Q: The target is a PAS domain-containing protein from the Rhizobium/Agrobacterium group.

Target sequence: MLQFMKPGFGTILPEDGRAHEEWVEALMRQDYVIETWHCDLSTGLFSVGEAAKARHGLSDRLCGLLDIIRGYHPDQHQTVLNILEQATAAASSFCFCASLEDADGDAIPVFCVGTSRIDQAAGRMQGVFAFMPVED

Starting minibinder: NLEELDEEAQKVLGRIDFDLGFFVIKMKIDPEELEELMDKLFDFAEKNNMSIEELKEKAIEKVFEFFKKKGKDVKEVIDYLKKKFKIR

Here is the predicted structure of the unmutated complex.
């Protein structure tokens, strides 16, 4: 399953809890660090964990969409943004893989699985990131 | 720095950052160029003591200049932001 999702690839479906669970389970079979994230669509702000901050190169400044994607390889920006745009338009289940840079400058994968819930008062997205573990 | 900016200012700038991320893809603008604009807006907001309404107006002005300088149709973007900020 993870072999199938290379950097720059992703998929989005109408909201589907079974697909979401299946994707998360596939990531959990790998020895990845799993962190939750969420986004309040009324503000456009993301809340992410410490591994996500370190791997995406995020500061303590507020975390917006451009902050999340700026660390990804430019060739992957269109796929990621197209998926997220569709997720803001209708309740969806989605996943994607992108490339981040490690300390040596080598490309490493990050996986994202998420769901979106859209209503007229407020919408949200939430999900998990999966990262390769850092050796002690 | 989150502690240096008022929470409401952070929400204004976050909304712009989020929404413009989609417009730059549609208009084939390099997202890194828009990120430069956003960094300047953050710095401006941190260094100046302005009301939330002044920040919204300044941000819209800078977004207008950015897209116009790129030769893009600014109407859709500006109308969208004015609606989000409830500006006539």
């Amino acid at each position: 399953m993870l072999q199938f999702m290379k950097p720059g690839f992703g998929t989005i479906l109408p909201e589907d809890g079974r697909a979401h669970e299946e994707w998360v389970e596939a990531l959990m079979r790998q020895d990845y660090v799993i962190e939750t994230w969420h986004c309040d669509l009324s503000t456009g702000l993301f809340s992410v964990g410490e591994a996500a901050k370190a791997r995406h190169g995020l500061s303590d400044r507020l975390c917006g969409l451009l902050d999340i994607i700026r660390g990804y390889h430019p060739d992957q920006h269109q796929t990621v943004l197209n998926i997220l745009e569709q997720a803001t338009a209708a309740a969806s289940s989605f996943c994607f893989c992108a490339s981040l840079e490690d300390a040596d400058g080598d490309a490493i994968p990050v996986f994202c699985v998420g769901t979106s819930r859209i209503d007229q008062a407020a919408g949200r997205m939430q999900g998990v990131f999966a990262f390769m573990p850092v050796e002690d | 720095n989150l502690e240096e900016l008022d929470e409401e200012a952070q929400k204004v700038l976050g909304r712009i950052d989020f929404d413009l991320g989609f417009f730059v893809i549609k208009m084939k603008i390099d997202p890194e160029e828009l990120e430069e604009l956003m960094d300047k807006l953050f710095d401006f907001a941190e260094k100046n003591n302005m009301s939330i309404e002044e920040l919204k107006e300044k941000a819209i002005e800078k977004v207008f200049e950015f897209f116009k300088k790129k030769g893009k149709d600014v109407k859709e973007v500006i109308d969208y932001l004015k609606k989000k900020f409830k500006i006539r």

A: All structures and binding outcomes here are computed predictions, not measurements.

Q: How does changing the binder's Gly21 to Val affect binding?

A: Positively, the prediction says, so this becomes the current lead. Glycine, in the binder's first helix, only grazes the target's Leu65, Leu66 and Leu81. Valine packs against all three, probably filling a hydrophobic gap.

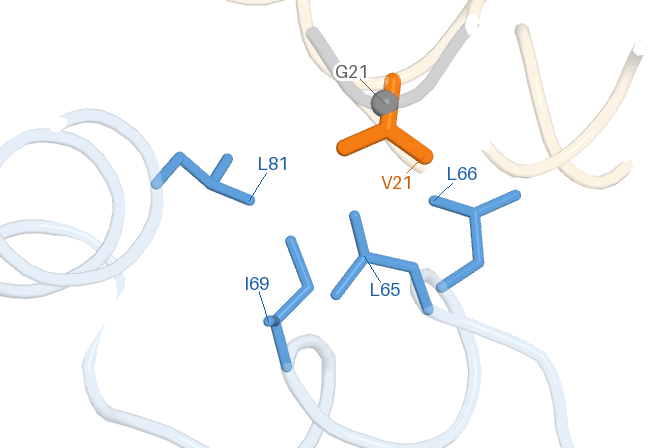
Gly21 to Val, with the old residue gray, the new one orange, and target Leu65, Leu66, Ile69 and Leu81 blue. Only one of the repeated predictions is pictured each time, with dashes for its possible hydrogen bonds; only those that persist from model to model count as bonds in the text.

Q: Suppose Glu35 becomes Arg. Is the binder poorer?

A: No, it is predicted to be about as good, and the lead stands. This second-helix glutamate forms a salt bridge with the target's Arg70. Arginine puts like charges together, but packs against Arg70 and neighboring Leu66, which may compensate.

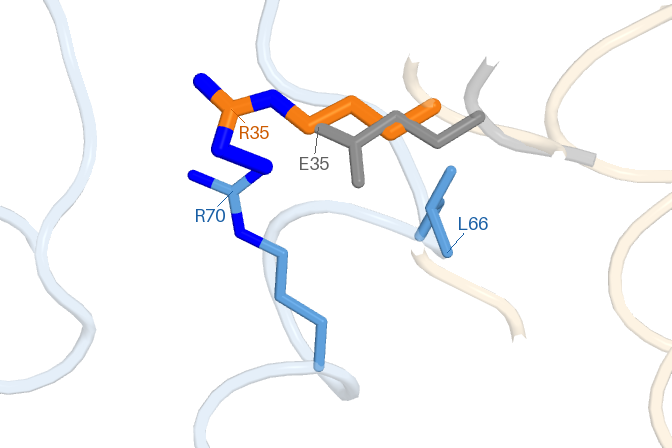
Glu35 to Arg, with target Leu66 and Arg70.

Q: What happens with Asp17 to Glu?

A: Predicted binding increases, and the change is kept. In the first helix, aspartate brushes the target's Gly64, Leu65 and Leu66, while the longer glutamate brushes only Leu66. The binder's Glu3 gains a salt bridge to target Arg61, but other contacts disappear, leaving no clear explanation.

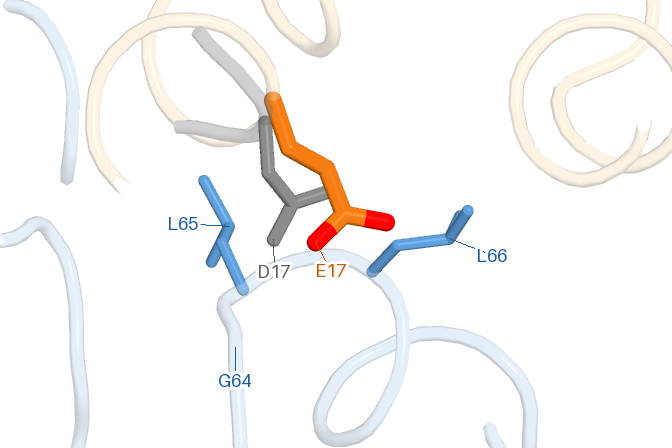
Asp17 to Glu, with target Gly64, Leu65 and Leu66.

Q: Does Phe18 to Trp bind more weakly or more strongly than the current lead?

A: More weakly, by prediction, so phenylalanine stays. Its ring reaches from the first helix into a pocket of target Leu41, Gly44, Phe46, Leu65 and Thr88. Tryptophan keeps those contacts and adds Cys39, but its double ring may be too bulky to sit comfortably.

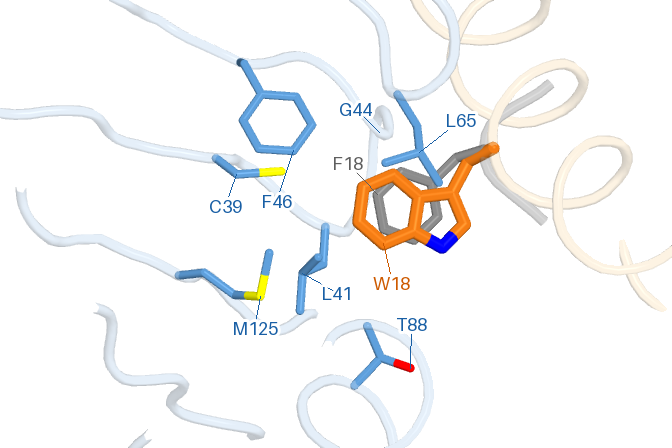
Phe18 to Trp, with target Cys39, Leu41, Gly44, Phe46, Leu65 and Thr88.

Q: True or false: Ile25 to Asn boosts affinity.

A: True, predicted affinity rises, and this joins Val21 and Glu17 in the current lead. Isoleucine, further along the first helix, packs against the target's Leu81. Asparagine retains that contact, reaches Gln78 and hydrogen-bonds to Asn82. Its amide seems suited to this polar edge of the hydrophobic patch.

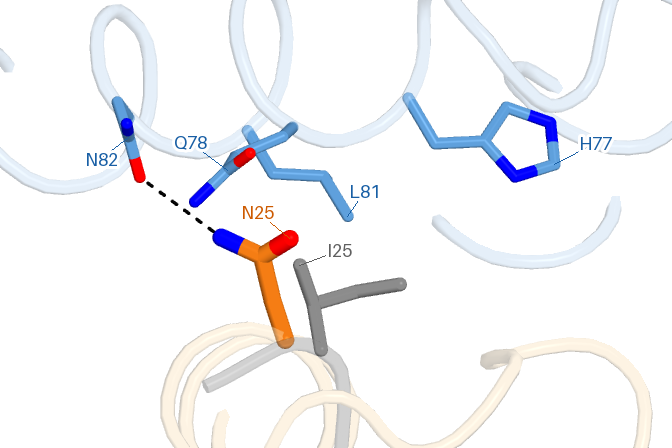
Ile25 to Asn, with target Gln78, Leu81 and Asn82.

Q: What is the impact of Asn25 to Leu?

A: Negative, in the model, so asparagine stays. Leucine touches the target's His77 as well as Gln78 and Leu81, but cannot hydrogen-bond to Asn82. Extra packing apparently does not replace that bond.

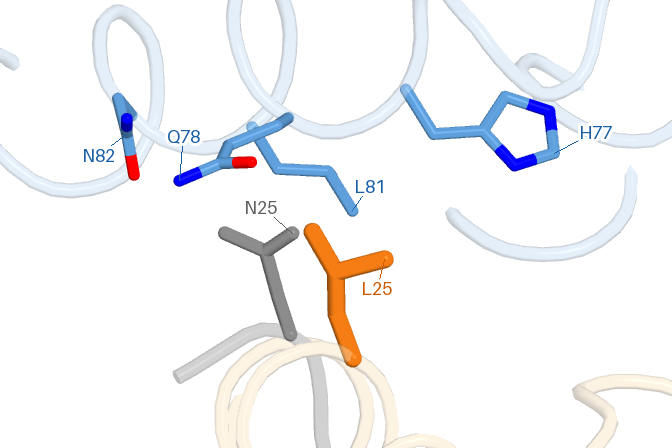
Asn25 to Leu, with target His77, Gln78, Leu81 and Asn82.

Q: Suppose Arg15 becomes Phe. Does the binder get poorer?

A: Yes, it is predicted to, and the change is dropped. This first-helix arginine hydrogen-bonds to the backbone of target Leu41 and packs against Thr43, both in a loop. Phenylalanine keeps only a backbone-to-backbone bond with Thr43, probably suffering because its ring has no hydrogen-bond donor.

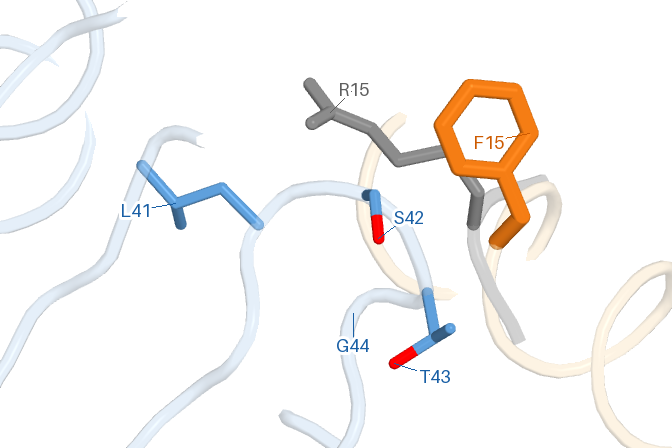
Arg15 to Phe, with target Leu41, Ser42 and Thr43.

Q: What happens with Leu34 to Phe?

A: Predicted binding falls sharply, so leucine remains. From the second helix it just reaches the target's Leu66. Phenylalanine packs more fully there, but binder Phe22 loses target Thr88, and binder Pro31 loses target Ile69. The ring may push the helices out of position, though milder setbacks lose those contacts too, so they don't explain the size of the drop.

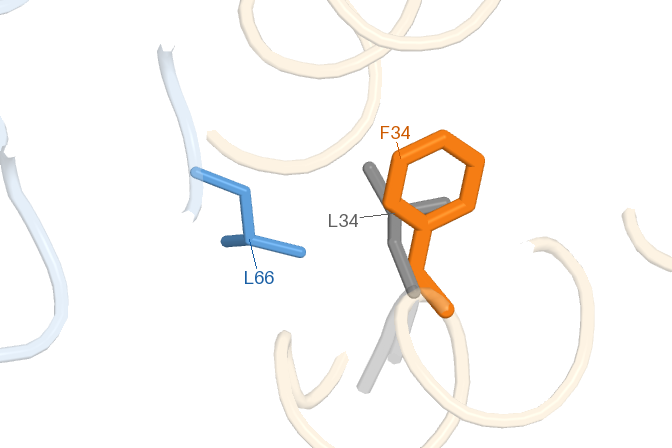
Leu34 to Phe, with target Leu66.

Q: Is Asn25 to Thr weaker or stronger than the current lead?

A: Weaker, the model suggests, so it is set aside. Threonine keeps the target's Leu81 but loses Gln78 and the bond to Asn82. Polarity alone seems insufficient: the side chain probably needs asparagine's reach.

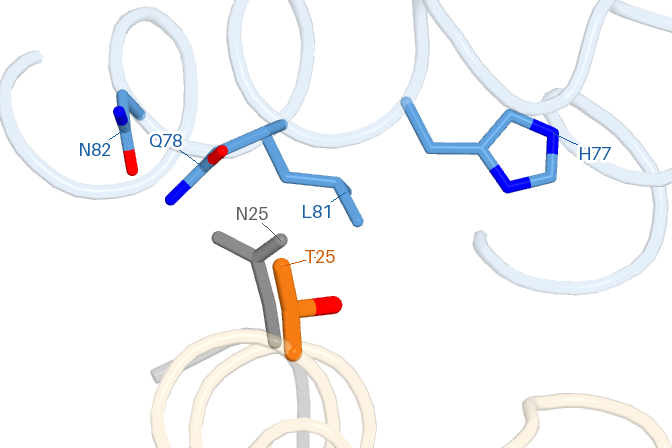
Asn25 to Thr, with target Gln78, Leu81 and Asn82.

Q: True or false: Arg15 to Lys raises affinity.

A: False, predicted affinity stays level, and arginine is retained. Lysine reproduces the bond to target Leu41 and both contacts with Thr43. Set beside phenylalanine, this suggests that a long, flexible hydrogen-bond donor is what counts.

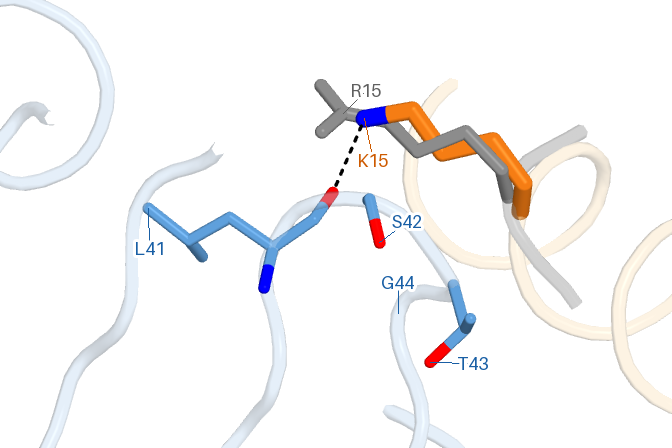
Arg15 to Lys, with target Leu41, Ser42 and Thr43.

Q: How would you describe the effect of Glu35 to Phe?

A: Negative, as computed, so glutamate stays. Phenylalanine packs against the target's Leu66 and Arg70 but gives up the salt bridge. That cannot be the whole reason, since arginine loses the bridge without a penalty. This spot may simply suit a flexible, polar side chain better than a ring.

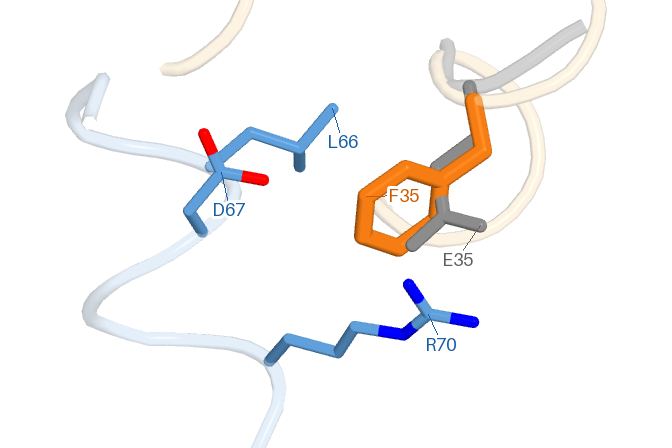
Glu35 to Phe, with target Leu66, Asp67 and Arg70.

Q: Suppose Phe18 becomes Tyr. Is that a poorer binder?

A: No, it is expected to be about as good, leaving the lead unchanged. Tyrosine keeps the pocket contacts and hydrogen-bonds to target Thr88, while the binder's Phe22 loses its contact with that threonine. The two effects may cancel.

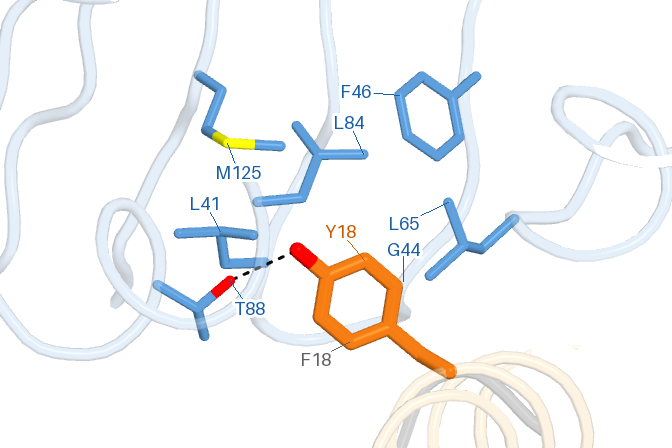
Phe18 to Tyr, with target Leu41, Gly44, Phe46, Leu65 and Thr88.

Q: What happens with Glu33 to Asp?

A: Modelled binding increases, making this the current lead. Neither side chain at this second-helix position steadily touches the target, so any benefit is presumably indirect. Near the start of the binder, Leu2 gains packing against target Leu45 and Cys63, and Glu3 hydrogen-bonds to target Ser59, while a few contacts elsewhere lapse. How the shorter side chain would cause this is unclear.

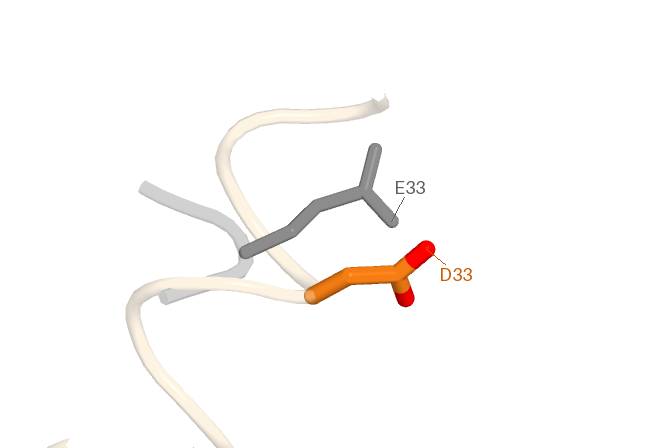
Glu33 to Asp, with no target residue close enough to be drawn.

Q: Does Glu17 to Lys bind more weakly or more strongly?

A: More weakly, by prediction, so glutamate stays. In the current lead, it packs against the target's Gly64 and Leu66 and hydrogen-bonds to the backbone of Leu65 and Leu66, despite the like charge of nearby Asp67. Lysine only skims Leu66, and probably fares worse because it cannot accept those bonds.

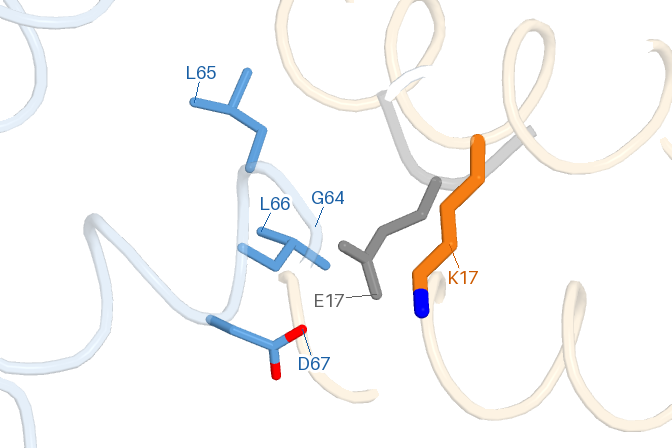
Glu17 to Lys, with target Gly64, Leu65, Leu66 and Asp67.

Q: True or false: Glu17 to Arg improves affinity.

A: False, predicted affinity goes down, and the lead stands. Arginine forms a salt bridge with the target's Asp67 but forfeits glutamate's packing and backbone bonds. Those appear to matter more than matching the neighboring charge.

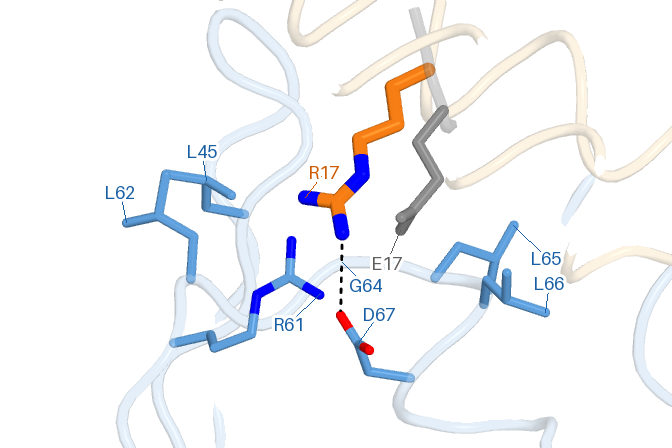
Glu17 to Arg, with target Gly64, Leu65, Leu66 and Asp67.

Q: What is the impact of Gly14 to Gln?

A: Negative, according to the prediction, so glycine is kept. It lies in the first helix, lightly touching target Thr43, Gly44 and Leu45. Glutamine packs against Leu45, while the binder's Leu2 loses Leu45 and Cys63, and its Glu3 loses Ser59. The added side chain may crowd out the start of the binder.

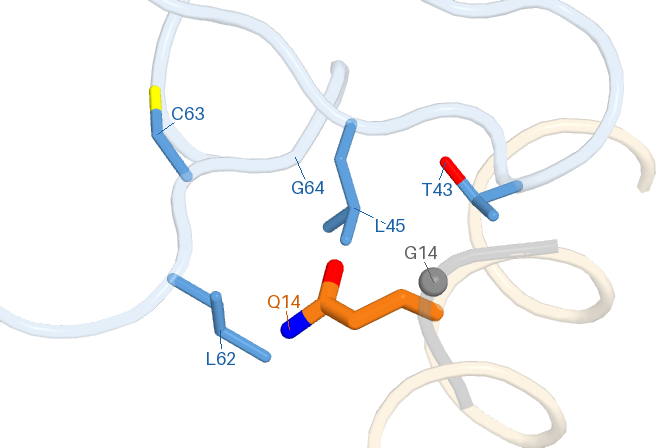
Gly14 to Gln, with target Thr43, Leu45 and Cys63.

Q: Suppose Leu2 becomes Tyr. Does binding suffer?

A: No, it is predicted to be about as before, and leucine stays. From the binder's opening loop, tyrosine keeps target Leu45 and Cys63 and adds Leu62. The binder's Glu3 loses its bond to target Ser59, perhaps offsetting the gain.

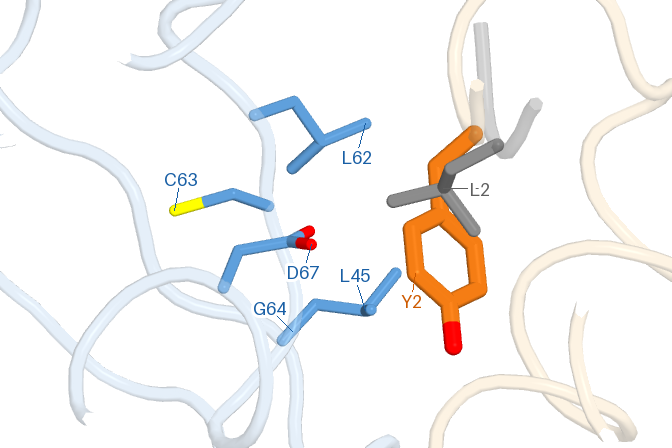
Leu2 to Tyr, with target Leu45, Leu62 and Cys63.

Q: Which design is best overall?

A: The one combining Gly21 to Val, Asp17 to Glu, Ile25 to Asn and Glu33 to Asp. It is predicted to bind far better than the start, with a confidently modelled interface.

Final sequence: NLEELDEEAQKVLGRIEFDLVFFVNKMKIDPEDLEELMDKLFDFAEKNNMSIEELKEKAIEKVFEFFKKKGKDVKEVIDYLKKKFKIR

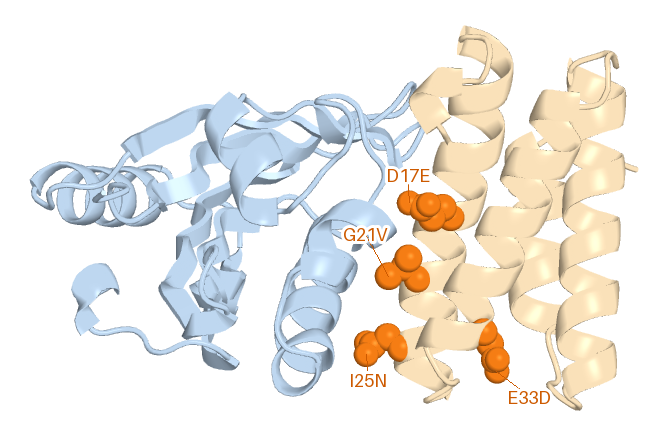
The final complex, with the target pale blue, the binder pale orange and the side chains that differ from the start as orange spheres.

Q: What does this target want from a binder?

A: The predictions favor a hydrophobic core on the binder's first helix. Position 18 takes Phe or Tyr in the pocket around target Phe46 and Leu65, Val21 meets the target's three leucines, and Phe22 lies against target Leu65, Leu81, Leu84, Glu85 and Thr88.

Around that core, they favor well-placed hydrogen bonds: Arg or Lys at 15 for the backbone of target Leu41, Glu at 17 for that of Leu65 and Leu66, and Asn at 25 for Asn82. On the second helix, Leu34 and either Glu or Arg at 35 cover target Leu66. Asp is preferred to Glu at 33 for unclear reasons, and position 2 accepts Leu or Tyr.

The predictions disfavor extra bulk in seemingly tight places: Gln at 14, Trp at 18 and especially Phe at 34. They also argue against Phe at 15 or 35, a positive charge at 17, and Ile, Leu or Thr at 25.